# Editing a minibinder against a PadR family regulator

The target was a PadR family transcriptional regulator from Chloroflexota, possibly one domain of it.

Target sequence: MQNDTRAEFGWSDVWLILAIAMSDNGHGTTLKSIIAAGDFINHAIFTGPELRRGLAMLTRAGYVSEIEGQYFLAGKAKAYWAARRETGRSINALLKDFEKFLNAVPHSPQGLAADDDEWQYPGLTDEMVHQAYREYMEKSQTRKERKPNE

Starting minibinder: MSFFDKLYSLFEEFFGLDNDESIALLAYFLQYPDDDSDLSSLSIDEKISILKQFAEEEGYDDLAEDEELTDEFIESAKEVFSQ

Here is the predicted structure of the unmutated complex.
């Protein structure tokens, strides 16, 4: 029997959409940059399940698109971010803004549970997530030790 | 050009900021306003202080080693924050 409870956007989806918005510099973003932005926003590293669930839900809603490993804010979410990008509001205020945005729009299709495997983003493997995290951590260490005298 | 675009261009000109560093700079600044306020609530001196703190924490120490670069950078930053 299919679960009839509609999946709803949760906190990790709010965190994720802001991470995508802040790292999409008009040319899209990468998994590494999304993980980095997430860490700057919430002092935490997205898990594979959080990324897969959030990307599946945001893509189905039309708020994120993906082309060959590049992720773009899309649809109404892109317009919403453009209106807020330059306000200079705090991180917490921007998170609350996107929470309101996600709560004000249609939920995911009926019949899918939040922890159902059907909410997975099948093109995003654990290996890809681990590799992106490793790349972020290596670059972060190099940046903090870098001397700009080259 | 937006405030953050100007700020990113400033850092790129003086320090070669890449995309991830731009995101870090944005997030660093946006931690300071109260939730019911924005960056305009910060004085120019406060914004300069935040920028210097970011530069120190992220390893852009050439500001301290070259007085002419430091003065030029600060003057440019003041222009950005005045807009």
């Amino acid at each position: 029997m299919q679960n009839d409870t509609r999946a709803e956007f949760g906190w990790s989806d709010v965190w994720l959409i802001l991470a995508i918005a802040m790292s999409d510099n008009g040319h899209g973003t990468t998994l590494k940059s999304i993980i980095a932005a997430g860490d700057f926003i919430n002092h935490a590293i997205f898990t594979g399940p959080e990324l897969r669930r959030g990307l599946a839900m945001l893509t189905r809603a039309g708020y994120v698109s993906e082309i060959e490993g590049q992720y773009f804010l899309a649809g109404k979410a892109k317009a919403y971010w453009a209106a807020r990008r330059e306000t200079g509001r705090s991180i917490n205020a921007l998170l609350k803004d996107f929470e309101k945005f996600l709560n004000a729009v249609p939920h995911s299709p009926q019949g899918l549970a939040a922890d159902d495997d059907e909410w997975q983003y099948p093109g995003l493997t654990d290996e890809m997530v681990h590799q992106a995290y490793r790349e972020y951590m290596e670059k972060s260490q190099t940046r903090k030790e870098r001397k700009p005298n080259e | 050009m937006s405030f953050f675009d100007k700020l990113y261009s400033l850092f790129e000109e003086f320090f070669g900021l890449d995309n991830d560093e731009s995101i870090a700079l944005l997030a660093y600044f946006l931690q300071y306003p109260d939730d019911d306020s924005d960056l305009s609530s910060l004085s120019i001196d406060e914004k300069i202080s935040i920028l210097k703190q970011f530069a120190e924490e992220e390893g852009y120490d050439d500001l301290a080693e070259d007085e002419e670069l430091t003065d030029e950078f600060i003057e440019s930053a003041k222009e950005v924050f005045s807009q």

All structures here were predicted, and every reported effect on binding came from a computed assessment of the interface rather than an experiment.

## The helices facing the target's Met22 and Phe40

The first design, Phe4Tyr with Asn19Gln, ranked far better than the start. In binder helix 1, Phe4 had only grazed the target, whereas Tyr4 nestled against its Met22, Trp81 and Arg85. Tyrosine may suit this partly polar patch by pairing a ring with a hydroxyl. In helix 2, Gln19 traded a hydrogen bond to target Asn25 for one to the backbone of target Ser23. Binder Phe3 also gained contact with target residues 86–88, while Ser2 lost its hold on target Glu86. Neither edit could be credited alone, and both were carried forward as the reference, the best design so far.

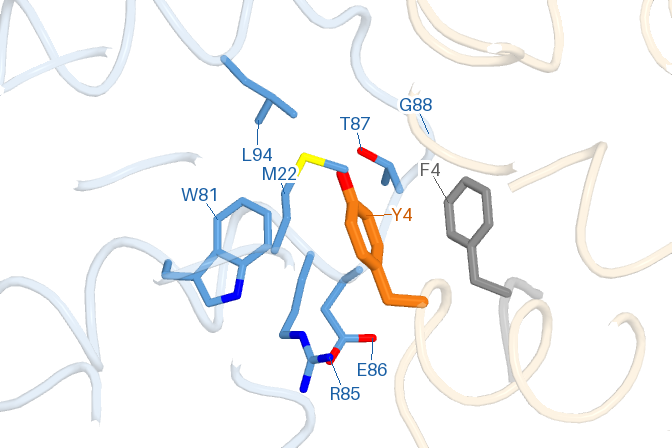
Phe4Tyr near target Met22, Trp81 and Arg85, with the old side chain gray, the new one orange and target residues blue. Each close-up shows one of several predicted models, with close polar atoms joined by dashes; the description keeps to bonds found in a majority of the models.

Tyr4Arg with Ala27Lys ranked far worse, and the binder could no longer be placed reliably. Arg4 would bring a positive charge beside target Arg85, while Lys27 would put a long, charged chain where a helix 2 methyl group had met target Phe40. Either could have spoiled the fit.

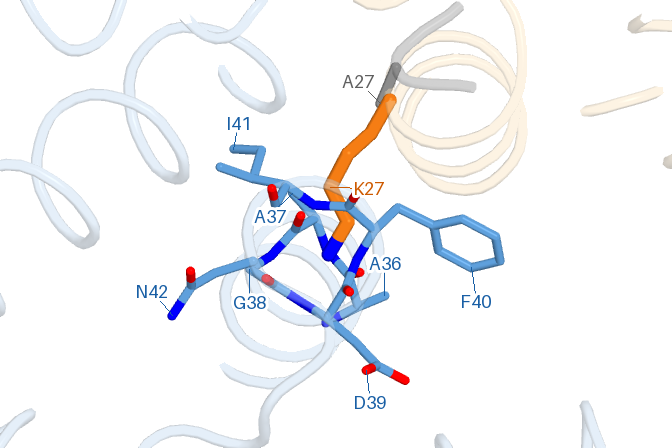
Ala27Lys, laid onto the earlier design's pose, near target Ala37, Phe40 and Ile41.

Combining Asp20Ile and Glu58Asn also ranked far worse. In helix 2, Asp20 had made a salt bridge to target Lys32 and a hydrogen bond to target Ser33; Ile20 offered only nonpolar contact with the target's Lys32, Ala36 and Phe40. In helix 3, Glu58 had touched target Phe40 and bonded to the target's Arg143 and Lys144, but the shorter, neutral Asn58 hardly reached the surface. Removing two acids from basic surroundings was a plausible cause.

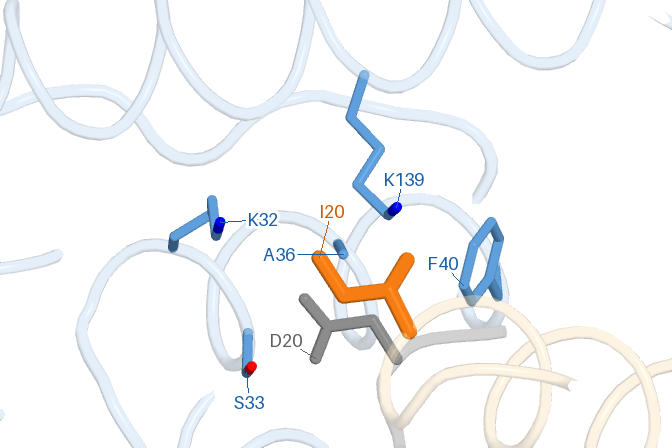
Asp20Ile near target Lys32, Ser33, Ala36 and Phe40.

Ala24Leu plus Pro33Gln ranked far worse and gave no dependable binding mode. Ala24, in helix 2, had sat against target Phe40, where leucine may have been too bulky. Pro33 had rested on target Ser90, and glutamine could have loosened the loop that proline stiffened.

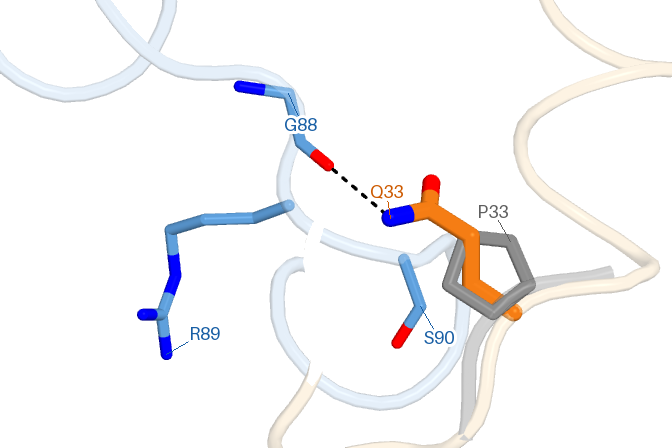
Pro33Gln near target Gly88, Arg89 and Ser90.

With Tyr4Phe and Glu58Lys, the design ranked far worse than the reference. Phe4 kept contact with the target's Trp81 and Arg85 but lost its Met22, consistent with a preference for tyrosine. However, Lys58 also gave up the salt bridge to target Lys144 and only brushed target Arg143, a like charge, so the drop could not be pinned on the missing hydroxyl.

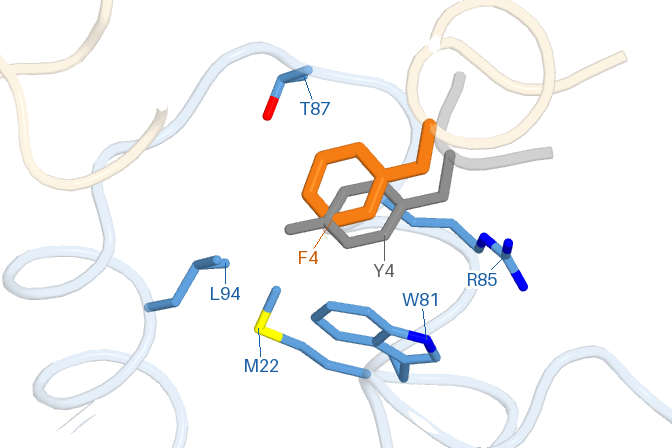
Tyr4Phe near target Met22, Trp81 and Arg85.

The helix 2 pair Ile23Arg and Ala24Leu ranked far worse, leaving the complex uncertain. Ile23 had fitted against the target's Met22, Ser23 and Ala37, a largely nonpolar spot that probably disfavors a charge. Leu24 again suggested crowding at target Phe40, though it was never tested alone.

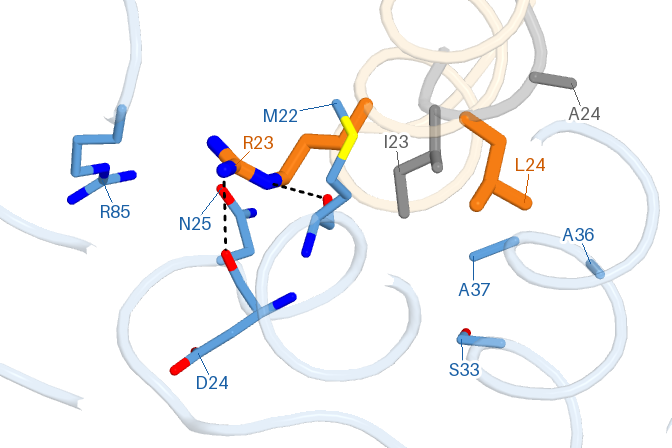
Ile23Arg and Ala24Leu near target Met22, Ser33, Ala36 and Ala37.

## Helix 2 and the loop that follows it

Asp35Tyr and Asp62Glu together ranked far worse. The loop residue Asp35 had hydrogen-bonded to target Asn92 and formed a salt bridge with target Lys96, whereas Tyr35 merely skimmed that surface. Position 62, in helix 4, had no lasting target contact with either acid, making the loss of Asp35 the likelier explanation.

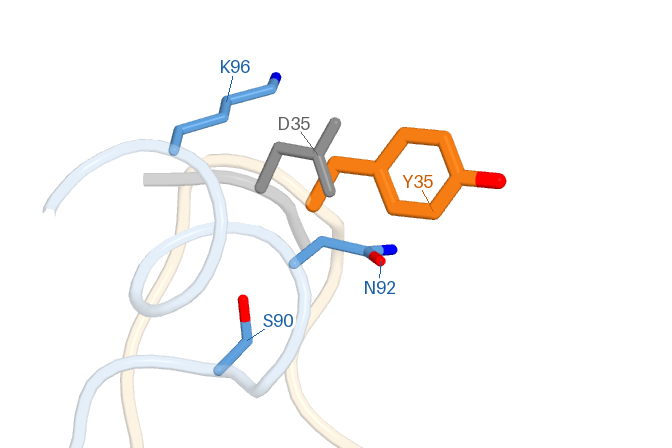
Asp35Tyr near target Ser90, Asn92 and Lys96.

Next came Leu30Pro with Leu39Phe, which ranked far worse and could not be positioned with confidence. Both leucines had combined close packing with backbone hydrogen bonds, Leu30 to target Ile91 and Leu39 to target Gly88. Proline lacks an amide hydrogen and may have distorted helix 2, while phenylalanine may not have fitted in the loop.

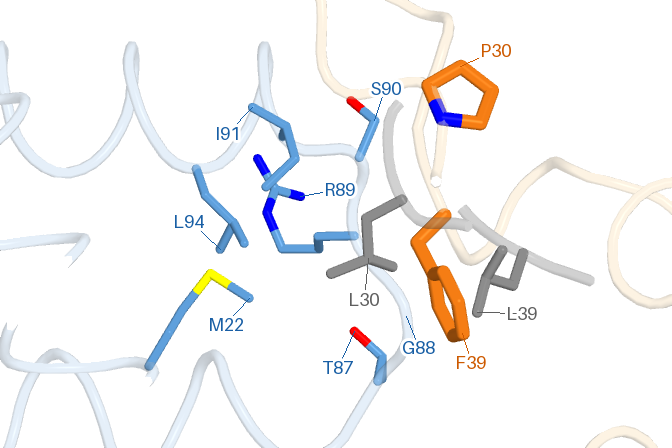
Leu30Pro and Leu39Phe, laid onto the earlier design's pose, near target Gly88, Ser90 and Ile91.

Asp20Pro with Gln31Arg likewise ranked far worse, with no trustworthy placement. Proline removed the acid that had engaged the target's Lys32 and Ser33. Further along helix 2, Gln31 had hydrogen-bonded to the target's His43 and Phe40 backbone while touching its Ile91, an arrangement that the longer, charged arginine might not reproduce.

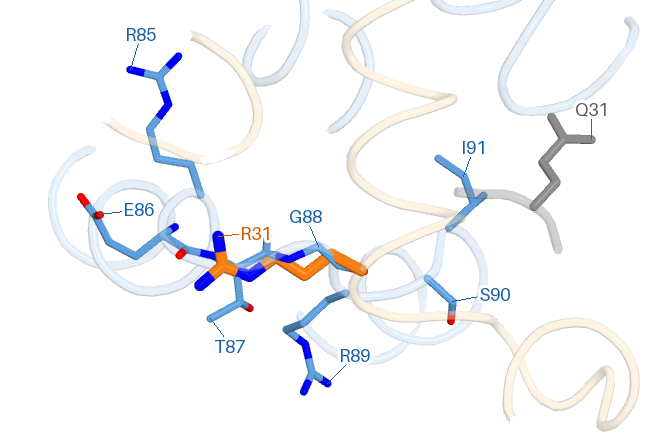
Gln31Arg, laid onto the earlier design's pose, near target Arg89, Ser90 and Ile91.

## Around the target's Glu86, Lys139 and Arg143

Phe3Tyr with Tyr60Phe ranked better than the reference. In helix 1, Tyr3 lay against the target's Glu86, Thr87 and Gly88, just as Phe3 had. In the loop after helix 3, Phe60 stayed against target Arg143 but lost the tyrosine's hydrogen bond to it. Elsewhere, binder Tyr8 and Gln31 lost hydrogen bonds to the target's Met22 and His43, respectively. The contacts therefore did not explain the gain. Both edits were kept, making this design the new reference.

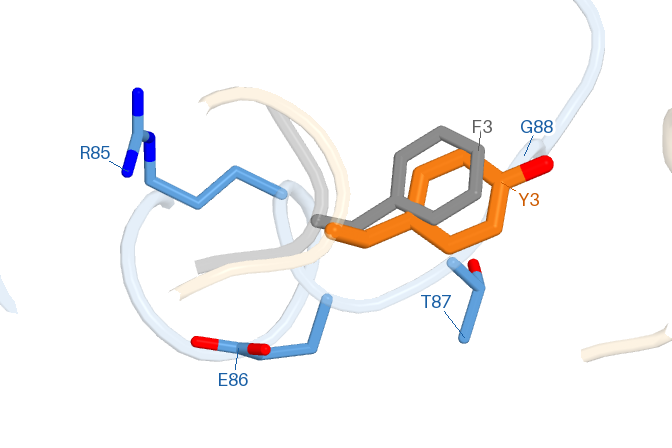
Phe3Tyr near target Glu86, Thr87 and Gly88.

Glu21Asp with Pro33Lys ranked far worse, and the binding mode became unclear. Glu21 had reached from helix 2 to form a salt bridge with target Arg143; aspartate keeps the charge but may have been too short. Lys33, like Gln33 earlier, removed the rigid ring beside target Ser90, which could also have been responsible.

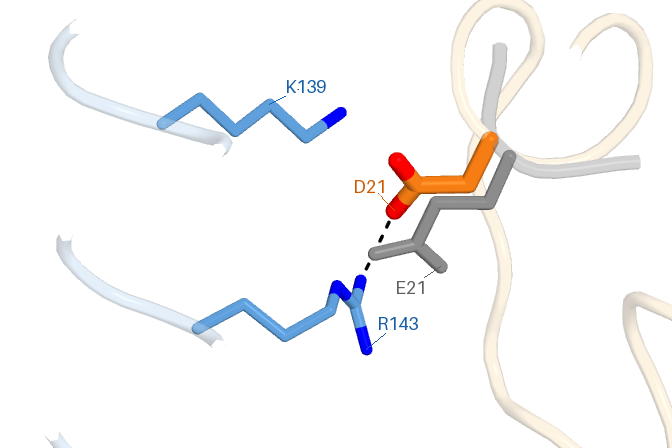
Glu21Asp near target Lys139 and Arg143.

The design carrying Asp18Glu and Asp20Tyr ranked far worse. Just before helix 2, Asp18 had paired with target Lys139, but Glu18 held no lasting contact despite its identical charge. Tyr20 leaned on that lysine instead of bonding to the target's Lys32 and Ser33. The binder shifted, and its Tyr3 came away from target residues 86–88, suggesting that the short acids helped set its overall orientation.

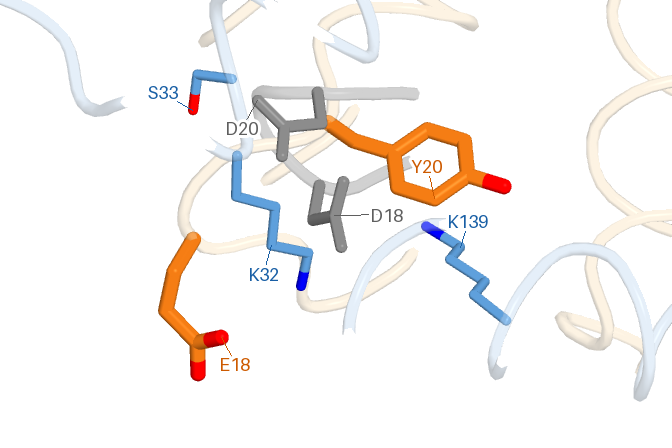
Asp20Tyr and Asp18Glu near target Lys32, Ser33 and Lys139.

## Along the target's Arg85 to Lys96 stretch

Introducing Tyr4Ile and Asp34His gave a design that ranked far worse. Ile4 touched the target's Arg85 and Glu86 but lost Tyr4's contacts with its Met22 and Trp81, along with a backbone hydrogen bond to its Arg85. In the loop, His34 retained Asp34's backbone hydrogen bond to target Ser90. This pointed toward position 4, where a shorter, branched side chain probably could not span the patch.

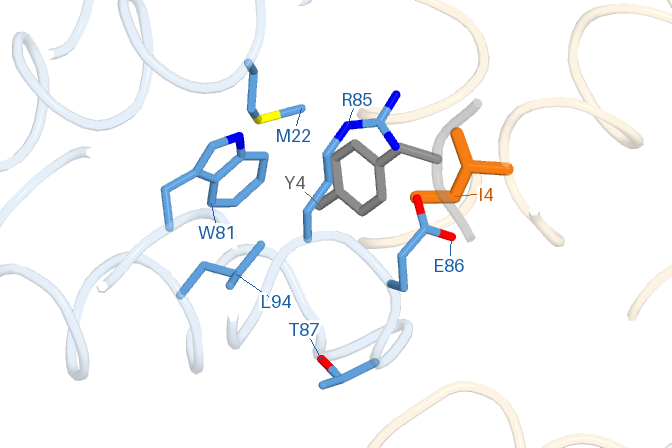
Tyr4Ile near target Met22, Trp81, Arg85 and Glu86.

Ser2Glu with Asp35Phe ranked far worse and yielded no credible complex. Ser2, at the binder's N-terminus, had hydrogen-bonded to target Arg85; glutamate could complement that residue but might be repelled by the target's neighboring Glu86. Phe35, like Tyr35 before it, could not form the salt bridge to target Lys96.

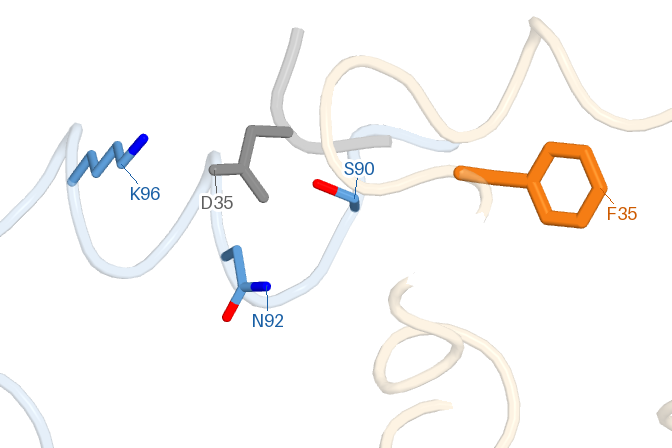
Asp35Phe, laid onto the earlier design's pose, near target Ser90, Asn92 and Lys96.

Far worse, too, was the ranking of Ser2Phe with Ser37Lys. Phe2 rested on target Glu86 instead of bonding to target Arg85, and binder Tyr3 and Tyr4 each lost contacts, perhaps through crowding. In the loop, Lys37 lost the backbone hydrogen bond that Ser37 had shared with target Ser90 and scarcely met the surface. A positive charge near target Arg89 may have contributed.

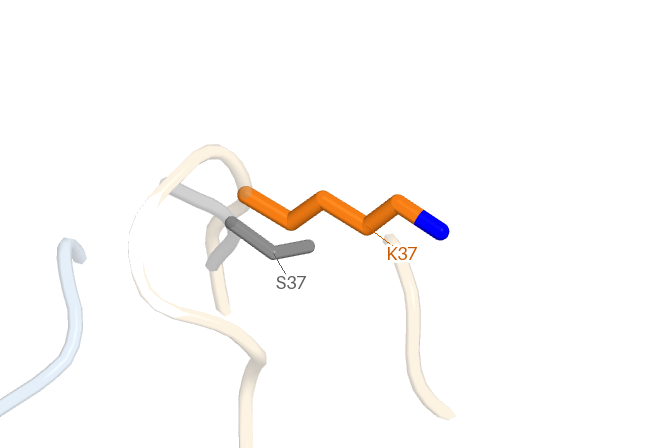
Ser37Lys, with no target residue close enough to be drawn.

Asp5Gln with Asp38Lys ranked far worse, without a convincing placement. Neutral Gln5 could not keep Asp5's salt bridge from helix 1 to target Arg85. The loop residue Asp38 had lain against target Gly88, and lysine reversed its charge close to target Arg89. Both changes plausibly weakened the electrostatic match.

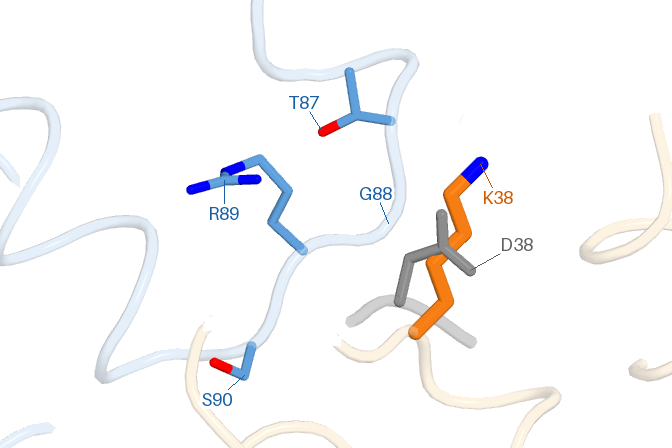
Asp38Lys near target Gly88, Arg89 and Ser90.

## What the target wants from a binder

The best design overall carried Phe3Tyr, Phe4Tyr, Asn19Gln and Tyr60Phe. It ranked far better than the start, and its interface was predicted with confidence.

Final sequence: MSYYDKLYSLFEEFFGLDQDESIALLAYFLQYPDDDSDLSSLSIDEKISILKQFAEEEGFDDLAEDEELTDEFIESAKEVFSQ

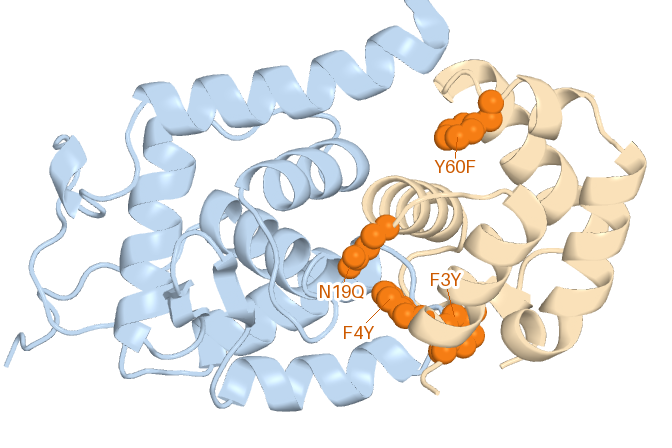
The whole final complex, with the target pale blue, the binder pale orange and side chains that differ from the start as orange spheres.

Because the edits came in pairs, each preference was an inference. In helix 1, the predictions favored aromatic rings: Tyr4 against the target's Met22, Trp81 and Arg85, and Tyr3 against its residues 86–88, preceded by a small, polar Ser2. In helix 2, they favored compact nonpolar residues, with Ile23 at target Met22, Ala24 and Ala27 at target Phe40, and Leu30 at target Ile91. Gln19 and Gln31 supplied hydrogen bonds on either side, and binder Phe60 covered target Arg143.

Around that core, the predictions favored acids facing the target's basic residues: binder Asp5 at Arg85, Asp18 at Lys139, Asp20 at Lys32, Asp35 at Lys96, and Glu21 and Glu58 at Arg143. They also favored keeping the binder loop from Pro33 to Leu39 intact, with its backbone hydrogen bonds to the target's Gly88 and Ser90.

The changes to avoid, according to these predictions, were added lysines or arginines at the interface, extra bulk at positions 24 and 27, and proline in helix 2. Replacing the salt-bridging acids was disfavored too, even in designs that swapped aspartate and glutamate, so reach appeared to matter along with charge.